# A minibinder for L-fuculose-phosphate aldolase

The target is L-fuculose-phosphate aldolase from Gammaproteobacteria.

Target sequence: MSKQRFSAARRELCETLHALADARLSPGSTGNASVRVDGGLLISPTGAVCSQIQPADVVFIDSEGAPEAGALKPSSEWHMHFALYCERPEIGGIVHCHSRYATTLACLRKSIPAYHYMIAMAGGDSIRLADYATFGTEALAEAVVNALKDRKACLMANHGQIALGATSEQALALAIQVEDLAAGYYQCLTLGEPSLLTREEMAEVLEKFSGYGQQPGQHT

Starting binder sequence: MSEEEERFRFRLRMYAYLRRRFVRRVARALRRGNFEAIPRIKEEFIETVAATLDGDEAEMVLENLDFIEEEVEEEEEEEEEEEER

Folding the sequences together gives this model.
Amino acid sequence: MSKQRFSAARRELCETLHALADARLSPGSTGNASVRVDGGLLISPTGAVCSQIQPADVVFIDSEGAPEAGALKPSSEWHMHFALYCERPEIGGIVHCHSRYATTLACLRKSIPAYHYMIAMAGGDSIRLADYATFGTEALAEAVVNALKDRKACLMANHGQIALGATSEQALALAIQVEDLAAGYYQCLTLGEPSLLTREEMAEVLEKFSGYGQQPGQHT
Amino acid sequence: MSEEEERFRFRLRMYAYLRRRFVRRVARALRRGNFEAIPRIKEEFIETVAATLDGDEAEMVLENLDFIEEEVEEEEEEEEEEEER
């Protein structure tokens, strides 16, 4: 039997894609995810149904961008993932999806303010909105990189959301939290204007989160 | 190709991306008169290159910043032409 490279990372990414589908964040064939590996990255294939992906289906992208013999075509959005891995050496996983509430707010071109203290899980006092650009372009990658400065997640105008982590599992956990926060903010807006936490209140939360629940060696 | 050579080539591709990104950011800052942003842009580039390349590779690149500055001047001219169109 032939053995594909990065078997552990392939299983990790596959499990992340299955969990993305299980969390109902990838209707149909939407959404993509990636992990950093030695000498490249692994990414979901284009047109993937996340619940059906097998470890052999994920695509290794090297310095030349050439797929291995028999490999599927990578997600058309792989350049955005590559840009983020270049800009953020600390991340090992990325999740992008068109989850319902995050996408709804993104289509309204709204960011998510500090209406809930858990916004701090995205690395700051807001979840920013990246400017609109056509999928698969350098302009979109730049807009997302800019919106993610000092953040772990952002919305993408008229598109969806993207979340970063030290692993793809952590990136997925954050994407789930972003969707939940988006749903809560949406509900607040249907009832009125939420009272926001102050900059000082959010700074205190961020300080507590820097040490919260971490074991030595588990930093993001 | 060996696995070590493969990793080296990937580091070079990441560096090529970072260099183009740096050149674009500096050129935009110069065109907009936002000179105060340039030291921060440079610091971010240096830190990211150091985290991406091996130590000797990073030192060689950073010792040759003058060649990058020439690319910034070329990029500034190209962006000015595109904006006027």

All structures and binding outcomes here are computed predictions, not measurements.

## 1. R19K

The starting binder is the first reference. Its R19, in helix 1, has no stable contact with the target and becomes lysine. Predicted affinity decreases, and the edit is dropped. Lysine keeps the charge and is equally out of contact, so the interface offers no explanation.

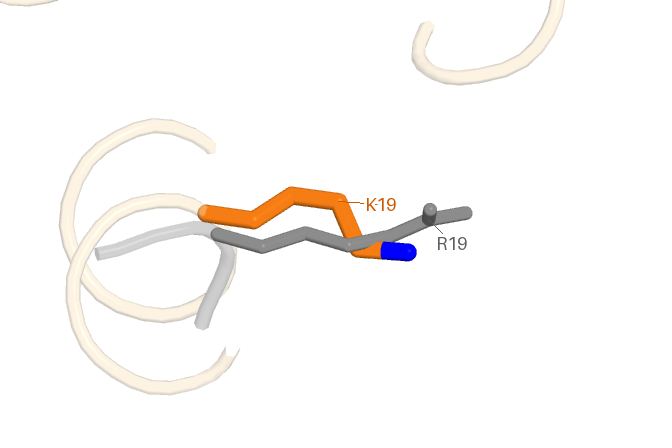
R19K, with no target residue near enough to draw; close-ups show old side chains in gray, new ones in orange and target residues in blue. Only one of the repeated predictions is pictured each time, with dashes for its possible hydrogen bonds; the text follows the consensus of the predictions, so the two can differ.

## 2. T48A

Binder T48, in helix 2, rests against target P89. Replacing it with alanine is predicted to weaken binding sharply, and threonine stays. The complex can no longer be modelled reliably. A lone methyl group probably covers too little of the proline ring.

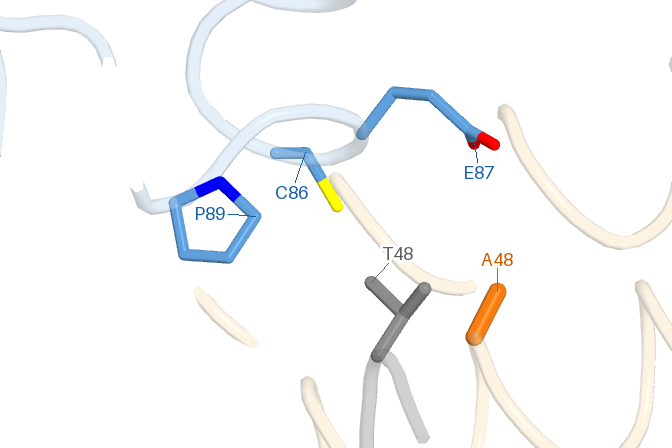
T48A beside target C86, E87 and P89.

## 3. E6M, R7Q and R21W

In binder helix 1, E6 forms a salt bridge with target R5, and R7 lies against target D38. R21 pairs with target E87 and E142 and hydrogen-bonds to N146. The combination is strongly disfavored by the calculation and is discarded. Its placement on the target is uncertain. Tryptophan cannot replace arginine's charge between two glutamates, a plausible cause, although any of the three edits could contribute.

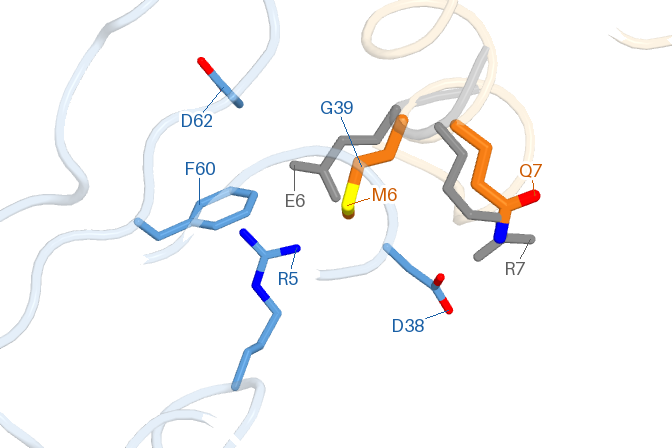
E6M and R7Q, overlaid on the reference pose, near target R5, D38 and D62.

## 4. E6Q and R7A

Binder E6 and R7, the partners of target R5 and D38, now change without R21. Predicted affinity increases, and this design becomes the reference. Q6 hydrogen-bonds to target R5, while A7 only grazes target D38 and G39. A neutral polar partner seems sufficient for that arginine, and the long side chain at binder position 7 appears dispensable. The gain belongs to the pair.

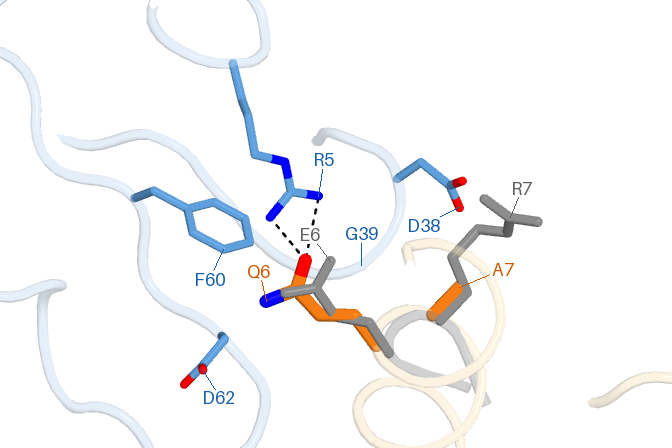
E6Q and R7A near target R5, D38, G39 and D62.

## 5. R13H and A51V

Binder R13, in helix 1, hydrogen-bonds to the backbone of target S63 and E64 and lies against both residues and F82. A51, in helix 2, touches target P89. Predicted affinity is far lower with these edits, and neither is kept. No dependable binding arrangement emerges. Histidine may lack the reach and flexibility of arginine, or branched valine may crowd the proline.

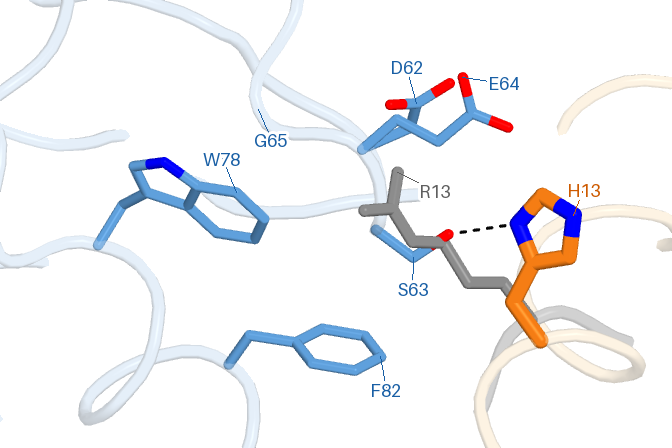
R13H among target S63, E64, W78 and F82.

## 6. R13M, V26A and L62F

Binder R13, with its backbone hydrogen bonds and contact with target F82, becomes methionine. V26 in helix 1 and L62 in helix 3 have no regular target partners. The set is predicted to strengthen binding and gives the new reference. M13 packs against target S63 and F82 without the hydrogen bonds, while A26 and F62 remain out of contact. A flexible nonpolar chain plausibly suits the aromatic ring, but the other edits may help through the binder's own fold.

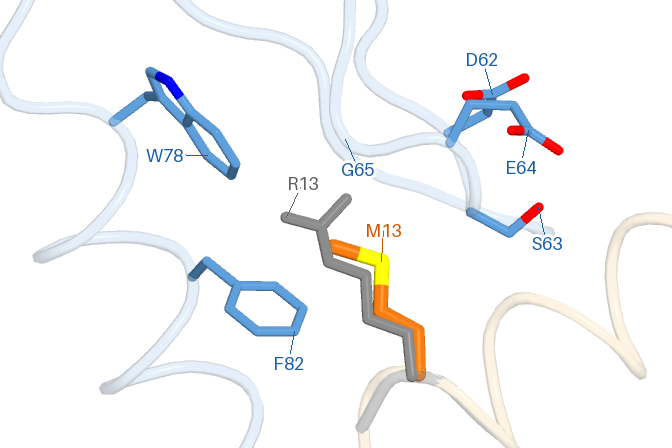
R13M among target S63, E64, W78 and F82.

## 7. E3N

Binder E3, near the start of helix 1, only brushes target R5. Asparagine is predicted to be tolerated, with no clear gain, so the reference stands. N3 hydrogen-bonds to target R5, while the salt bridge from binder R24 to target E138 disappears. The two changes may offset each other.

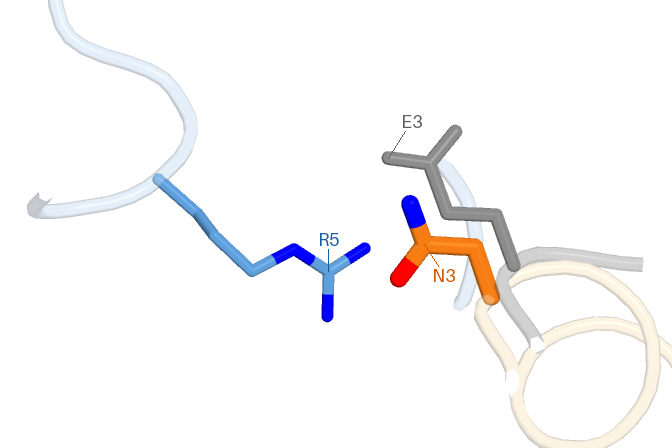
E3N beside target R5.

## 8. L18Y, R21I and R28I

Along binder helix 1, L18 touches target C86, R21 engages target E87, E142 and N146, and R28 also pairs with E142. The edits are predicted to be severely damaging and are set aside. The model cannot place this binder with confidence. The isoleucines remove two positive charges facing an acidic patch, which probably matters, though the bulkier tyrosine may also fit poorly.

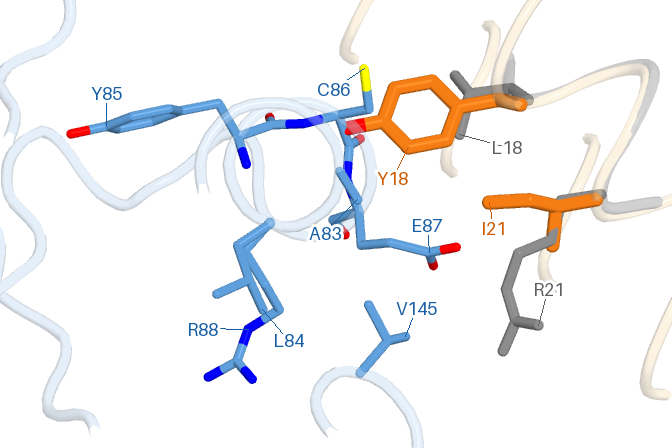
R21I and L18Y, overlaid on the reference pose, near target C86, E87 and V145.

## 9. E44A

Binder E44, in helix 2, forms a salt bridge with target K149. With alanine, predicted affinity is essentially unchanged, and the reference keeps glutamate. A44 has no lasting target contact. The bridge apparently adds little, perhaps because water solvates the two charges about as well as they satisfy each other.

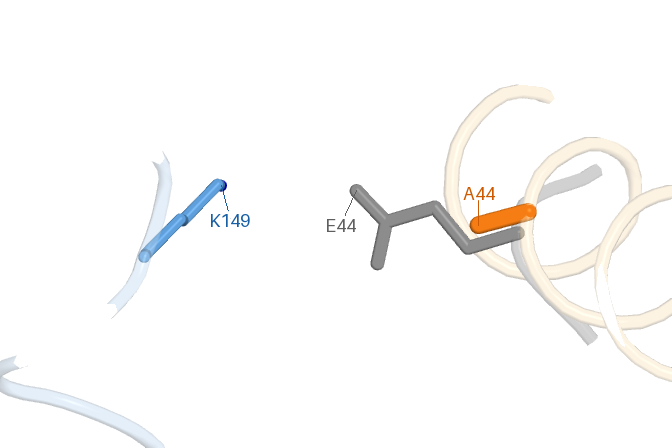
E44A beside target K149.

## 10. Y17L

Binder Y17, in helix 1, lies across target F82, A83, C86 and E87 and hydrogen-bonds to E87. Predicted affinity decreases steeply with leucine, so tyrosine remains. The modelled complex becomes unreliable. Leucine offers neither a broad ring nor a hydroxyl, suggesting that hydrophobicity alone is insufficient on this target helix.

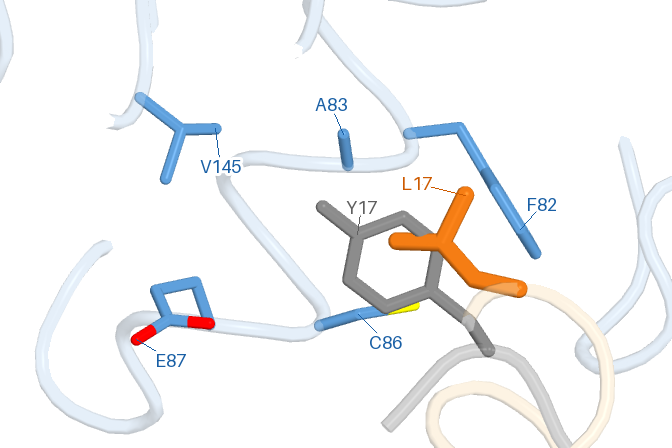
Y17L against target F82, A83, C86 and E87.

## 11. Y17F and L18N

Binder Y17 now keeps its ring but loses the hydroxyl that bonds to target E87. Its neighbor L18, which touches target C86, becomes polar. The calculation strongly disfavors the pair, and the reference is unchanged. No trustworthy pose is found. The lost hydrogen bond may be responsible, but asparagine is also a poor helix former and a poor partner for a nonpolar surface.

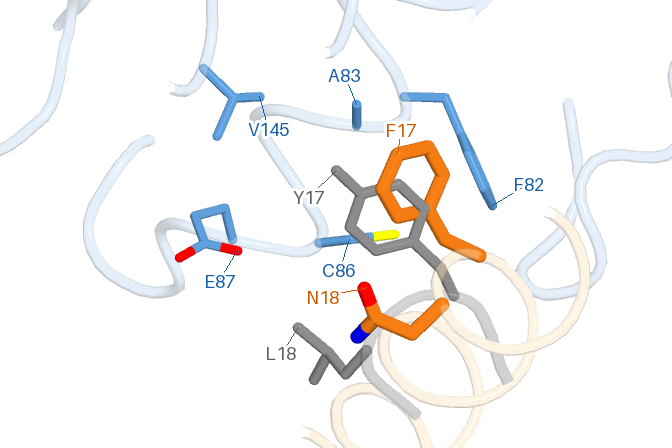
Y17F and L18N near target F82, C86 and E87.

## 12. T48L

Binder T48, which contacts target P89, becomes leucine. The edit is predicted to be advantageous and is carried into a new reference. L48 retains the proline contact and also reaches target E87. Alanine, threonine and leucine thus rank in order of size, suggesting that the site rewards fuller nonpolar coverage. Leucine's greater preference for helices may help too.

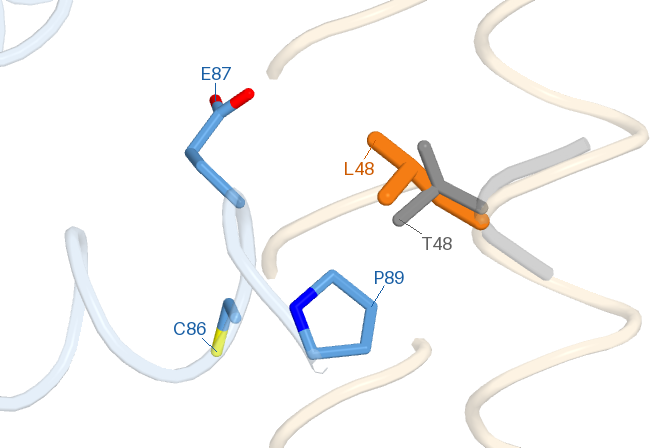
T48L beside target C86, E87 and P89.

## 13. M13A and Y17L

In the current reference, binder M13 touches target S63, W78 and F82, while Y17 spans target F82, A83, C86 and E87. Shrinking both is predicted to weaken binding greatly, and neither edit is retained. The binder's position is left uncertain. Y17L alone already causes a large predicted loss, so this design says little about alanine at position 13.

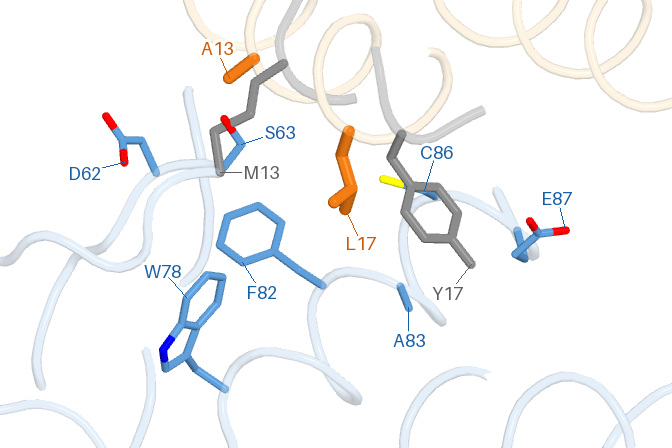
Y17L and M13A near target S63, W78, F82 and E87.

## 14. F10S

Binder F10, in helix 1, sits against target G39, G40, D62, S63 and F82. Predicted affinity is much lower with serine, and the edit is rejected. S10 contacts only target G39, hydrogen-bonding to its backbone. Binder M13 loses target W78 and F82, although binder R21 gains packing against target E87. The phenyl ring probably both covers the surface exposed by the glycines and supports neighboring contacts, roles that one hydrogen bond cannot fill.

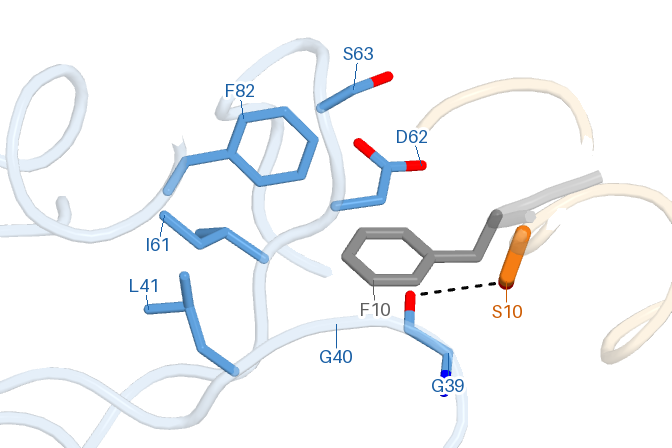
F10S among target G39, G40, D62, S63 and F82.

## 15. F10L, R24K and A51K

Binder F10 bridges the target's glycine pair and F82, R24 in helix 1 pairs with target E138, and A51 touches target P89. Together the edits are predicted to be highly damaging, so the reference holds. L10 reaches only target G39 and G40, and binder Y17 loses target F82. K24 switches to target E142, while K51 still touches P89. The thinner packing around target F82 echoes F10S and implicates the missing ring, though the lysines may contribute.

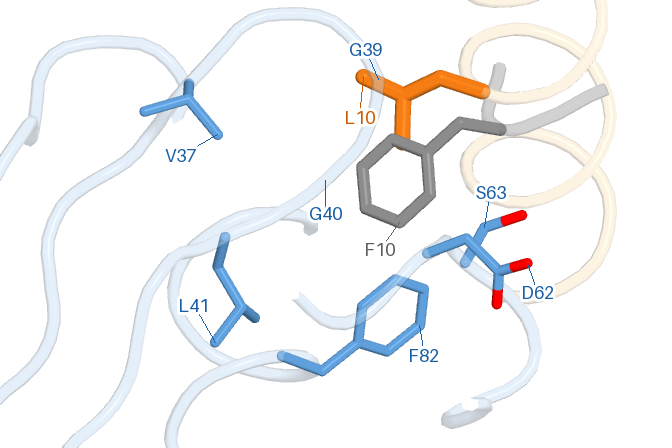
F10L among target G39, G40, D62, S63 and F82.

## 16. F35Y

Binder F35, in helix 2, makes no persistent target contact. The calculation is indifferent to tyrosine, which is not adopted. Y35 is also out of contact, so its hydroxyl presumably has nothing to add.

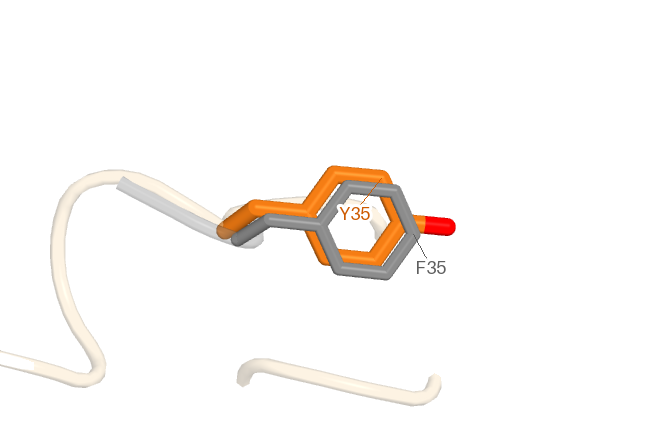
F35Y, with no target residue close enough to show.

## 17. T52N, E80R and E83A

Binder T52 in helix 2, and E80 and E83 in helix 3, all lack stable target contacts. Predicted affinity stays about level with these edits, and the reference is retained. N52 hydrogen-bonds to the backbone of target C86, but binder M13 loses target W78. R80 and A83 find no target partner. The new bond may be worth little, or the lost packing may cancel it.

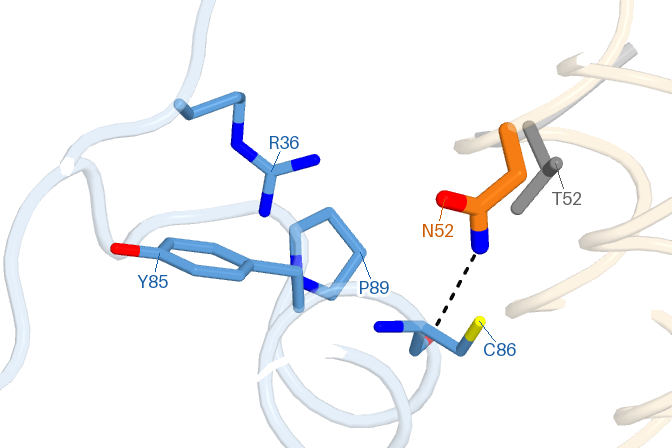
T52N near target Y85, C86 and P89.

## The resulting binder

The best overall is design 12, which carries E6Q, R7A, R13M, V26A, T48L and L62F. Its interface is modelled with confidence, and its predicted affinity is far higher than that of the starting binder.

Final sequence: MSEEEQAFRFRLMMYAYLRRRFVRRAARALRRGNFEAIPRIKEEFIELVAATLDGDEAEMVFENLDFIEEEVEEEEEEEEEEEER

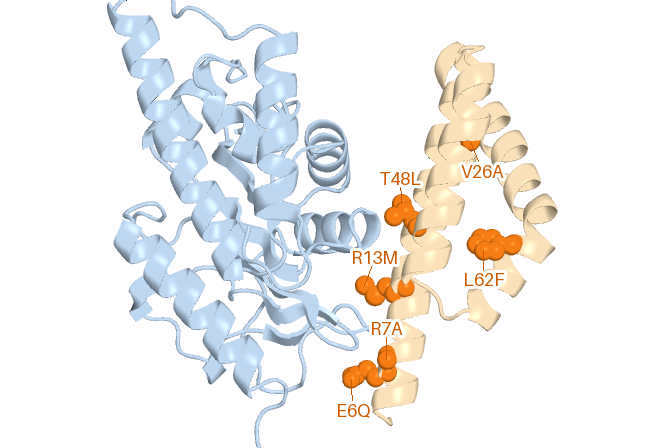
The final complex, with the target in pale blue, the binder in pale orange and side chains that differ from the start as orange spheres.

## What this target wants

The predictions favor a nonpolar face on binder helix 1 that covers target F82 and C86. Single edits support two aromatic anchors: F10, spanning the target's glycine loop and F82, and Y17, lying on the target helix and hydrogen-bonding to E87. Binder M13, M14 and L18 complete this face, though their individual contributions are not isolated. On binder helix 2, position 48 is best served by a sizeable nonpolar side chain such as leucine against target P89.

Beside this core, binder R21, R24 and R28 complement target E87, E138 and E142. Both designs that replace R21 with a hydrophobic residue are strongly disfavored, although each carries other edits. Toward the binder's N-terminus, Q6 and A7 are favored together, with Q6 hydrogen-bonding to target R5 and D62 in the final model.

The calculations argue against shrinking binder positions 10, 17 or 48 and, less conclusively, against removing the positive charge at 21 or enlarging A51. Peripheral polar contacts appear to offer little: losing the salt bridge to target K149 leaves predicted affinity about the same, as do the designs that add hydrogen bonds from binder positions 3 and 52.